User: The target is a phage tail component protein, with this sequence: MTLNDFLEAIAKKLIARWPVRHVFVNRIPAEADGNFYVRVIETTQEQKLDRRRVRTTRFEVCYLQADRDNLSFNTWLEAMLDDFETLSVFEKTEDGTDVFRSLRLTNIAANQDGDERFFSFRFDARLNFVITPDVIPSMYYLDQNNTIKSEV

The starting design is a 93-residue minibinder: HDPEDDELEDGPAGDMHVVAISREAARRLARIARRMAREDPAARLLRVRFYYPPPGEEGLVVLVVDMNSRRAVEAFERFLREIERVEREVAAQ

This is the structural model for those sequences.
């Protein structure tokens, strides 16, 4: 389970509620009016016994208001609080099965910058895992993911 | 953390874009992505995924495009512009 798996899950959750919006991860392109921006603020990892690790990642969801058709801060914040109690993350394992994880999100903080029409919603996701010392990454997966699957 | 560091174009990539689009837009963007991959080796580094509603259900297609290489940044930005262009064209019909 990677940081990009989390970012994708956050983004999918946002557009499920607001399908007319776009989600940009890490960097805002020139036209981010009325859209969401998601980034990793900080990642810490604690080394435990027997190859156990605890990774805590702080995410930020930003909303930049457009000229029209804006969410108010209170309306947006209530929806975010409702939707972001937990986060469900799916990843495909080496044997082709999907692993479903539901994580409680913590340390929620939300802010409004009225001068820049900028809303911020921040939270932590904590993942406990065991490192697998004999895993060899496959370059073939990357090449297949760069091609569009025939899905018509 | 300095917010201005997030604006660097050449830094670690803005490496994912997620959008809900119509089936028609998805078909056009699939063709565009295949063409880009043929014509530009850097575009082969993009990961372009389409998630369709279950069979028989109406709904939007979720498009996810991401990358893990700075060499793909120009191709990524080009594909984002194609998404917006296709959305405008489909909406105008």
């Amino acid at each position: 389970m990677t940081l990009n798996d989390f970012l994708e899950a956050i983004a999918k959750k946002l557009i499920a509620r607001w399908p007319v919006r776009h989600v940009f991860v890490n960097r805002i392109p020139a036209e981010a009016d009325g859209n969401f921006y998601v980034r990793v603020i900080e990642t810490t990892q604690e080394q435990k016994l027997d190859r156990r690790r605890v990774r805590t990642t702080r995410f930020e969801v930003c909303y930049l208001q457009a000229d029209r058709d804006n969410l108010s801060f209170n309306t947006w914040l209530e929806a975010m609080l409702d939707d972001f109690e937990t986060l469900s993350v799916f990843e495909k394992t080496e044997d082709g099965t999907d692993v479903f994880r539901s994580l409680r999100l913590t340390n929620i903080a939300a802010n409004q910058d009225g001068d820049e029409r900028f809303f911020s919603f921040r939270f932590d996701a904590r993942l406990n895992f065991v490192i697998t010392p004999d895993v060899i990454p496959s370059m073939y997966y990357l090449d297949q993911n760069n091609t569009i699957k025939s899905e018509v | 953390h300095d917010p201005e560091d997030d604006e660097l174009e050449d830094g670690p990539a803005g490496d994912m874009h997620v959008v809900a689009i119509s089936r028609e837009a998805a078909r056009r963007l699939a063709r565009i992505a295949r063409r880009m991959a043929r014509e530009d080796p850097a575009a082969r580094l993009l990961r372009v995924r389409f998630y369709y509603p279950p069979p028989g259900e109406e709904g939007l297609v979720v498009l996810v495009v991401d990358m893990n290489s700075r060499r793909a940044v120009e191709a990524f930005e080009r594909f984002l512009r194609e998404i917006e262009r296709v959305e405008r064209e489909v909406a105008a019909q």

Where does it sit on the target?

Reply: It covers a helix, a neighbouring strand and nearby loops. All structures and binding outcomes here are computed by a predictive model, not measured.

The binder's first strand pairs with the target's, with backbone hydrogen bonds from binder M16 and V18 to target V25 and V23. Side chains from the binder's sheet meet E8, A11, K12 and I15 on the target helix.

User: What does D15P+F50L+L80Y do to the binder?

Reply: Loop residue D15 only grazes target V25 and N26. Neither F50 in the second strand nor L80 in the third helix has a steady target contact. The combination is predicted to be helpful and becomes the running best.

The binder shifts, bringing P15 against target R27 and Y80 against target F24 and P29, while binder H17 loses a hydrogen bond to the target V23 backbone. Proline may steady the loop, and tyrosine's ring suits that nonpolar patch, but no single change can be credited.

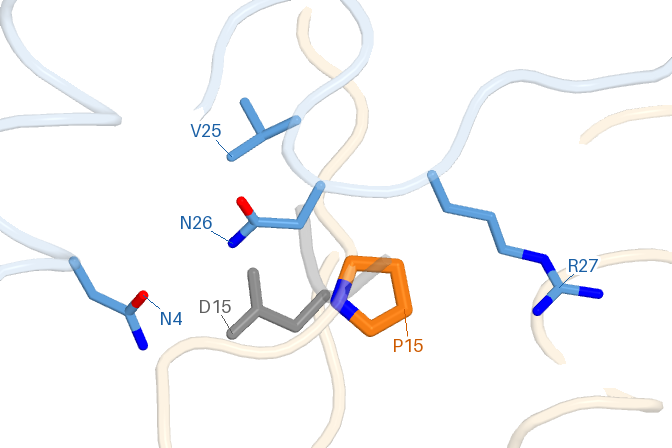
D15P near target N4, V25, N26 and R27, with the old side chain gray, the new one orange and target residues blue. Throughout, dashed lines are the polar contacts of just the one model drawn; the text follows the consensus of the predictions, so the two can differ.

User: How about M16I+E77L+E87H on top of that?

Reply: M16 rests against target E8 and V25. In the third helix, E77 forms a salt bridge with target R27, and E87 hydrogen-bonds to target H22. This round is predicted to weaken binding greatly and is dropped.

The model cannot place the variant reliably. Leucine cannot keep the salt bridge, which may contribute.

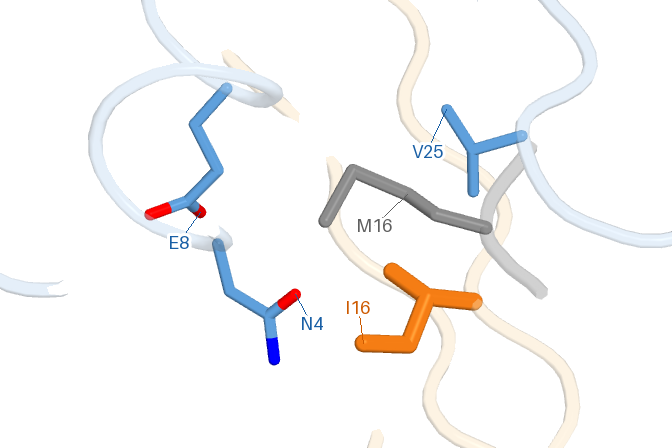
M16I beside target N4, E8 and V25.

User: And M16R+V18N+E87D?

Reply: M16 and V18 make the strand pairing, V18 also touches target A11 and I15, and E87 bonds to target H22. By the model, this variant is far less likely to bind.

No clear arrangement emerges. Polar side chains plausibly suit the nonpolar surface poorly, though the shorter acid could also matter.

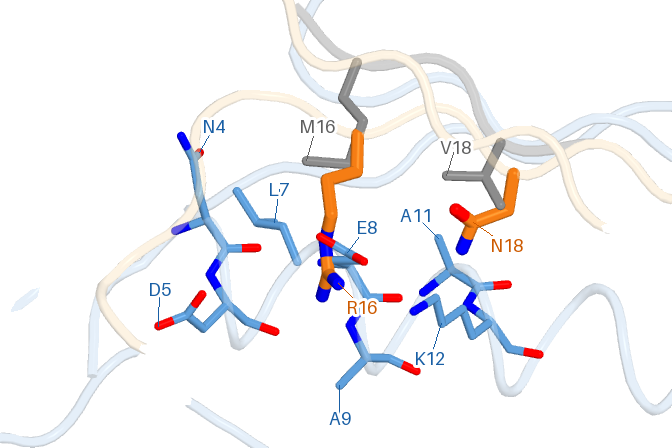
V18N and M16R, overlaid on the earlier pose, near target L7, E8, A11 and K12.

User: What about F76D alone?

Reply: F76, in the third helix, has no consistent contact with the target. The change is predicted to be very harmful.

Binder Y80 gains packing and a hydrogen bond with target H22, but binder H17 loses both, and binder P15 leaves target R27. The phenylalanine probably supports the binder's own packing, which a small charged residue would disturb.

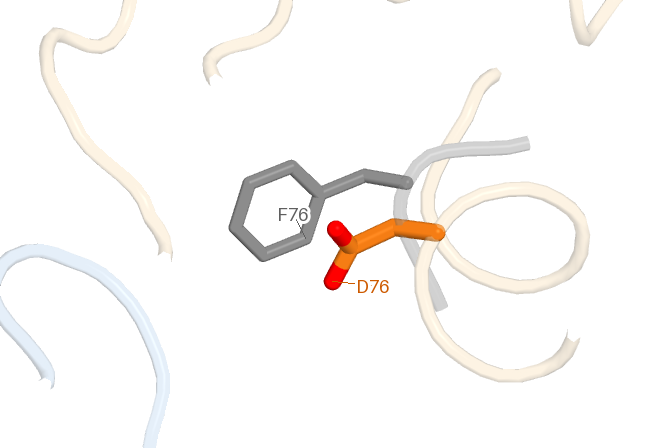
F76D, with no target residue close enough to draw.

User: What happens with E77D?

Reply: E77 makes the salt bridge to target R27. Shortening it is predicted to strengthen binding greatly, so D77 joins the running best.

The bridge persists, and binder V73 and F76 now also lie against R27. Binder Y80 gains a hydrogen bond to target H22 as binder H17 lets go of that residue. Aspartate carries the same charge with one less methylene, so it may draw the helix closer to the arginine.

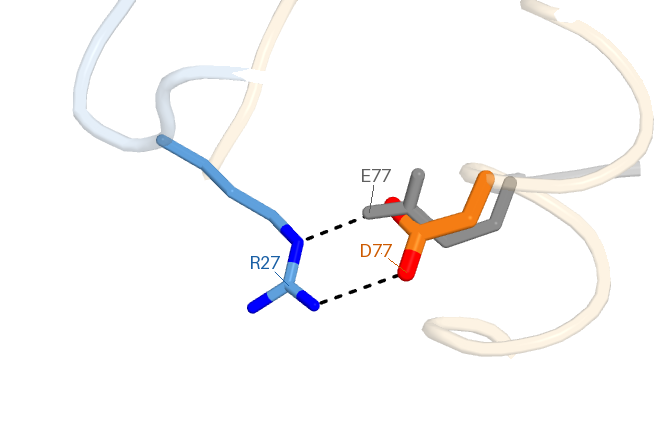
E77D beside target R27.

User: And R49E?

Reply: R49, in the second strand, forms a salt bridge with target E8. The model finds the variant much less likely to bind.

It has no dependable placement. The likely cause is charge reversal, which turns attraction to target E8 into repulsion.

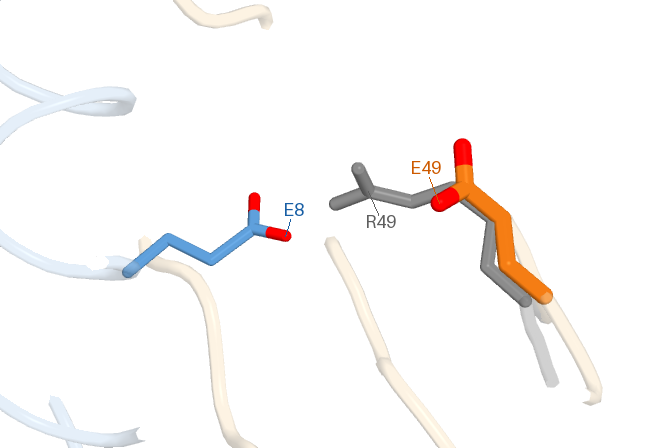
R49E, overlaid on the earlier pose, with target E8.

User: What does V64Y do?

Reply: V64, in the third strand, sits against target E8. Tyrosine here is predicted to weaken binding sharply.

The model settles on no clear complex. A large ring probably does not fit where valine lies between the binder's sheet and the target helix.

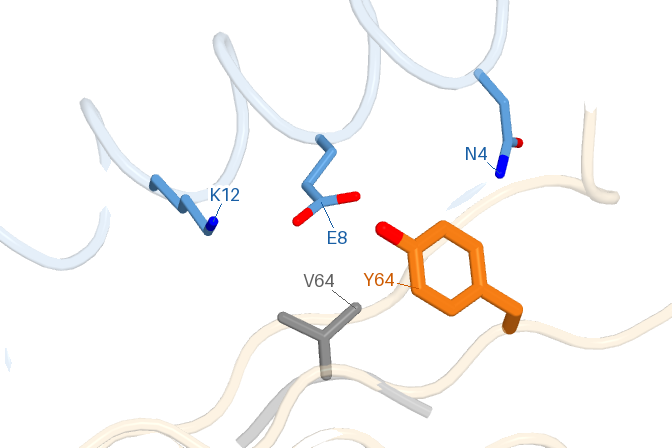
V64Y, overlaid on the earlier pose, near target N4, E8 and K12.

User: How does A20Y fare?

Reply: A20, in the first strand, touches target P19. The change is predicted to be highly harmful.

The binder's position becomes uncertain. Alanine's methyl group allows a close approach, which tyrosine's bulk may prevent.

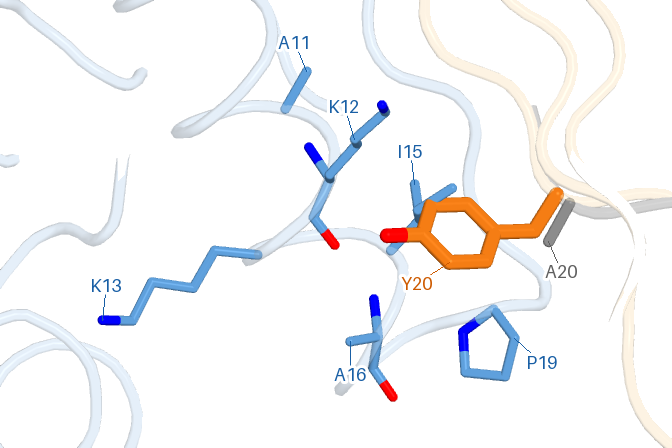
A20Y, overlaid on the earlier pose, near target K12, I15, A16 and P19.

User: What about H17Y+R49K+D77N?

Reply: H17 lies against target F24, while R49 and D77 pair with target E8 and R27. Binding is far less likely with these changes, by the model.

There is no trustworthy structure to inspect. Asparagine removes the charge facing target R27, and lysine keeps its charge but lacks arginine's reach and forked tip. Either could matter, as could the larger ring at 17.

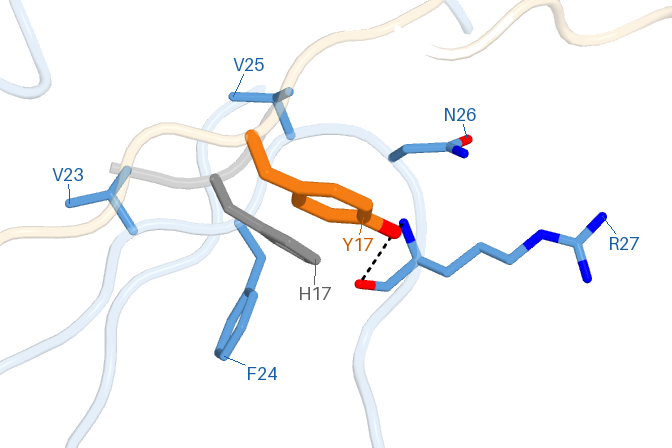
H17Y near target V23, F24, V25, N26 and R27.

User: And A20H+D66Y+Y80L?

Reply: A20 touches target P19, and D66 in the third strand hydrogen-bonds to target N4. Y80 contacts target H22, F24 and P29. The set is predicted to weaken binding severely.

The model cannot dock it convincingly. Crowding at 20 or 66 and the loss of the ring at 80 are all plausible causes.

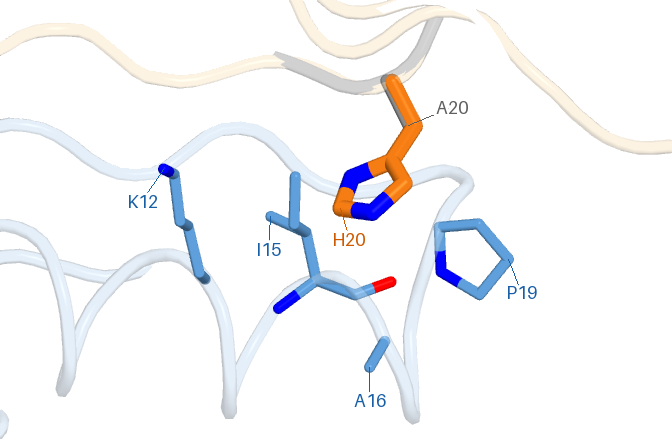
A20H, overlaid on the earlier pose, near target K12, I15, A16 and P19.

User: What comes of L60K+D77E+I83H?

Reply: Loop residue L60 brushes target P19, D77 pairs with target R27, and I83 in the third helix has no regular target partner. Together the changes are predicted to be very harmful.

Neither K60 nor E77 holds a target contact, and H83 only skims target H22. Binder H17 regains H22, but binder F76 loses target R27 and binder Y80 loses target P29. Returning to glutamate probably contributes, given the earlier round with E77D alone.

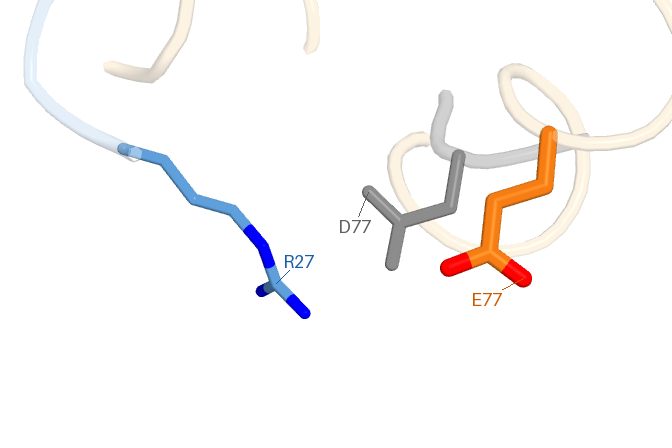
D77E beside target R27.

User: How about P15E+F76L+E84L?

Reply: P15 and F76 both rest on target R27, while E84 in the third helix just reaches target E31. By the model, this design is much less likely to bind.

Its placement is unresolved. Replacing both rings may loosen the packing around target R27, even though glutamate offers a complementary charge.

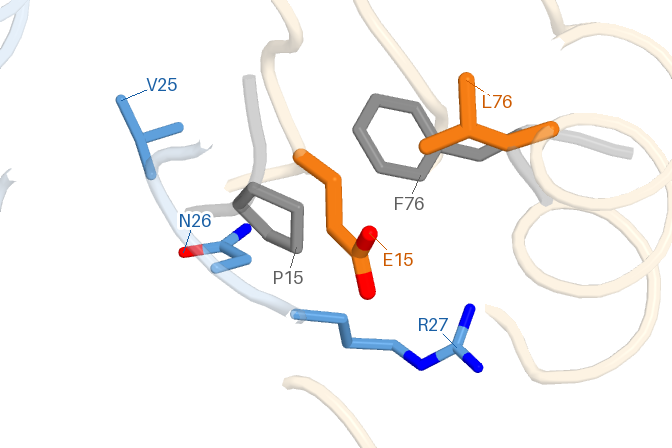
P15E and F76L near target V25, N26 and R27.

User: And L60M+Y80I+E87R?

Reply: L60 lightly touches target P19, Y80 covers target H22, F24 and P29, and E87 bonds to target H22. This round is predicted to weaken binding substantially.

R87 keeps that bond and adds one to the target V20 backbone, and binder H17 returns to target H22. However, M60 and I80 make no steady target contact, and binder V73 leaves target R27. The new hydrogen bonds apparently cannot make up for the lost packing.

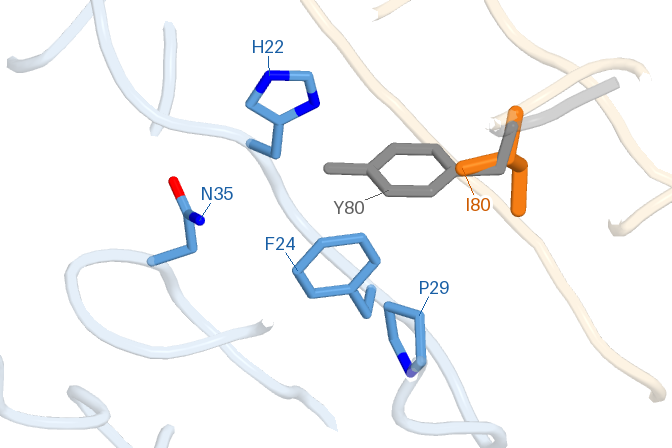
Y80I near target H22, F24, P29 and N35.

User: What does V73K do?

Reply: V73, in the third helix, leans on target R27. Lysine here is predicted to be strongly harmful.

K73 has no lasting target contact, binder F76 also loses R27, and binder H17 replaces Y80 at target H22. A positive charge near the arginine may push the helix out of position.

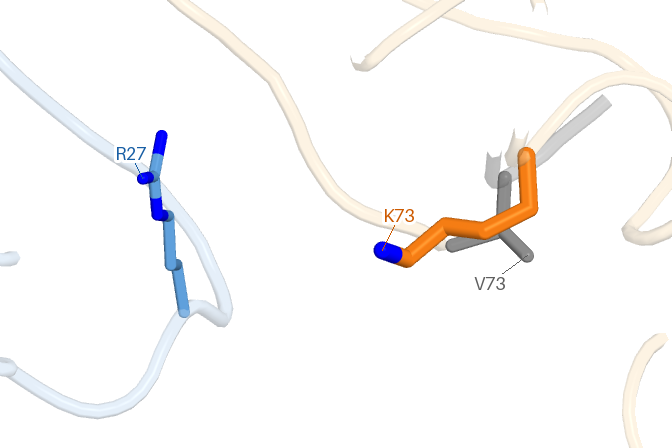
V73K beside target R27.

User: What about R49K+V64H+E87L?

Reply: R49 and V64 both meet target E8, and E87 hydrogen-bonds to target H22. The model makes this variant far less likely to bind.

No reliable complex appears. Histidine may crowd position 64, as suspected for tyrosine, while lysine alters the salt bridge geometry and leucine's side chain cannot hydrogen-bond.

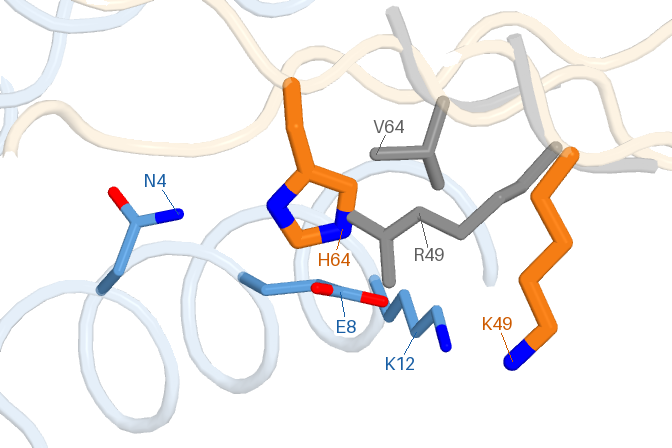
R49K and V64H, overlaid on the earlier pose, near target N4, E8 and K12.

User: How does R49Q+V62A+V73A fare?

Reply: R49 pairs with target E8, V62 in the third strand nestles against target K12 and I15, and V73 touches target R27. These changes are predicted to weaken binding greatly.

The model finds no firm position for the binder. Glutamine removes a charge and the alanines shrink the nonpolar surface, so both sides of the interface may suffer.

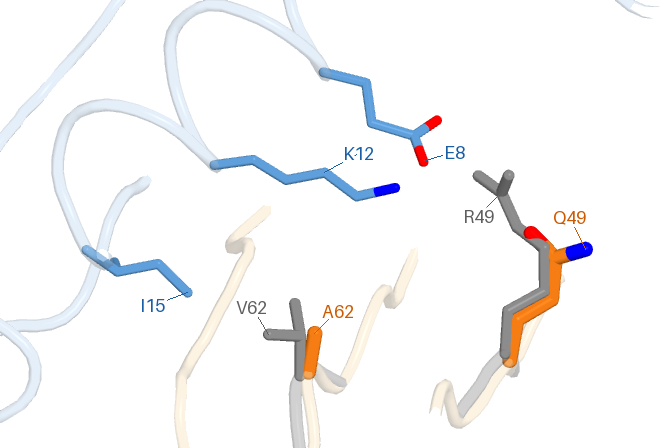
V62A and R49Q, overlaid on the earlier pose, near target E8, K12 and I15.

User: And A13V+V18W+Y80T?

Reply: Loop residue A13 bonds through its backbone to target N26. V18 pairs with target V23 and touches target A11 and I15, while Y80 covers target H22, F24 and P29. The combination is predicted to be very harmful.

The bound arrangement is unclear. Tryptophan probably overfills valine's space, and threonine seems too short to stand in for tyrosine, but their effects cannot be separated.

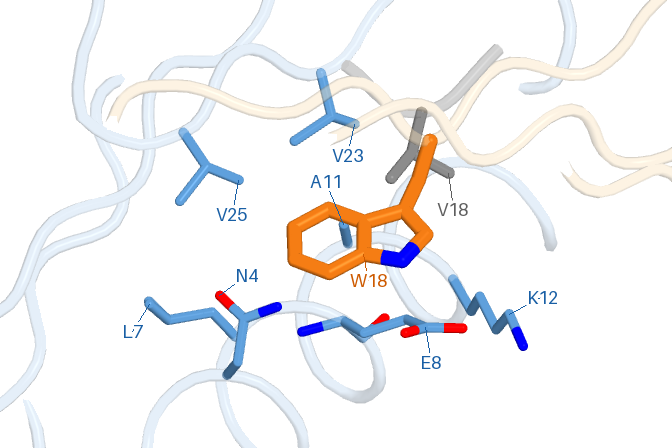
V18W, overlaid on the earlier pose, near target L7, E8, A11, V23 and V25.

User: Which design is best overall?

Reply: The one carrying D15P+F50L+E77D+L80Y, which by the model is far more likely to bind than the start and has a confidently predicted interface.

Its sequence is: HDPEDDELEDGPAGPMHVVAISREAARRLARIARRMAREDPAARLLRVRLYYPPPGEEGLVVLVVDMNSRRAVEAFDRFYREIERVEREVAAQ

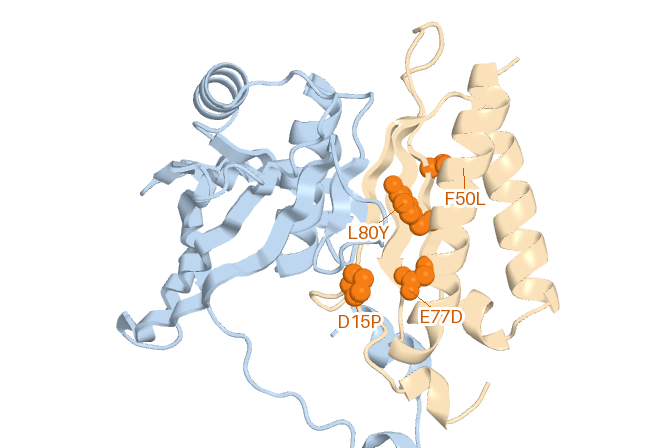
The whole final complex, with the target pale blue, the binder pale orange and side chains that differ from the start as orange spheres.

User: So what does this target want from a binder?

Reply: The predictions favor a binder strand paired with target V23 and V25, carrying nonpolar M16 and V18 and a small residue at 20. Against the target helix, they favor arginine at 49 opposite target E8, with compact valines at 62 and 64.

Around target R27, they favor a short acid at binder position 77, flanked by nonpolar P15, V73 and F76. Binder Y80 supplies a ring for target F24 and P29 and, along with binder E87, a hydrogen bond to target H22.

The evidence is clearest at binder positions 20, 49, 64, 73, 76 and 77, where single changes isolate the effect. There, the predictions argue against bulky rings at 20 and 64, like charges facing target E8 or R27, an acid replacing F76, and the longer acid at 77.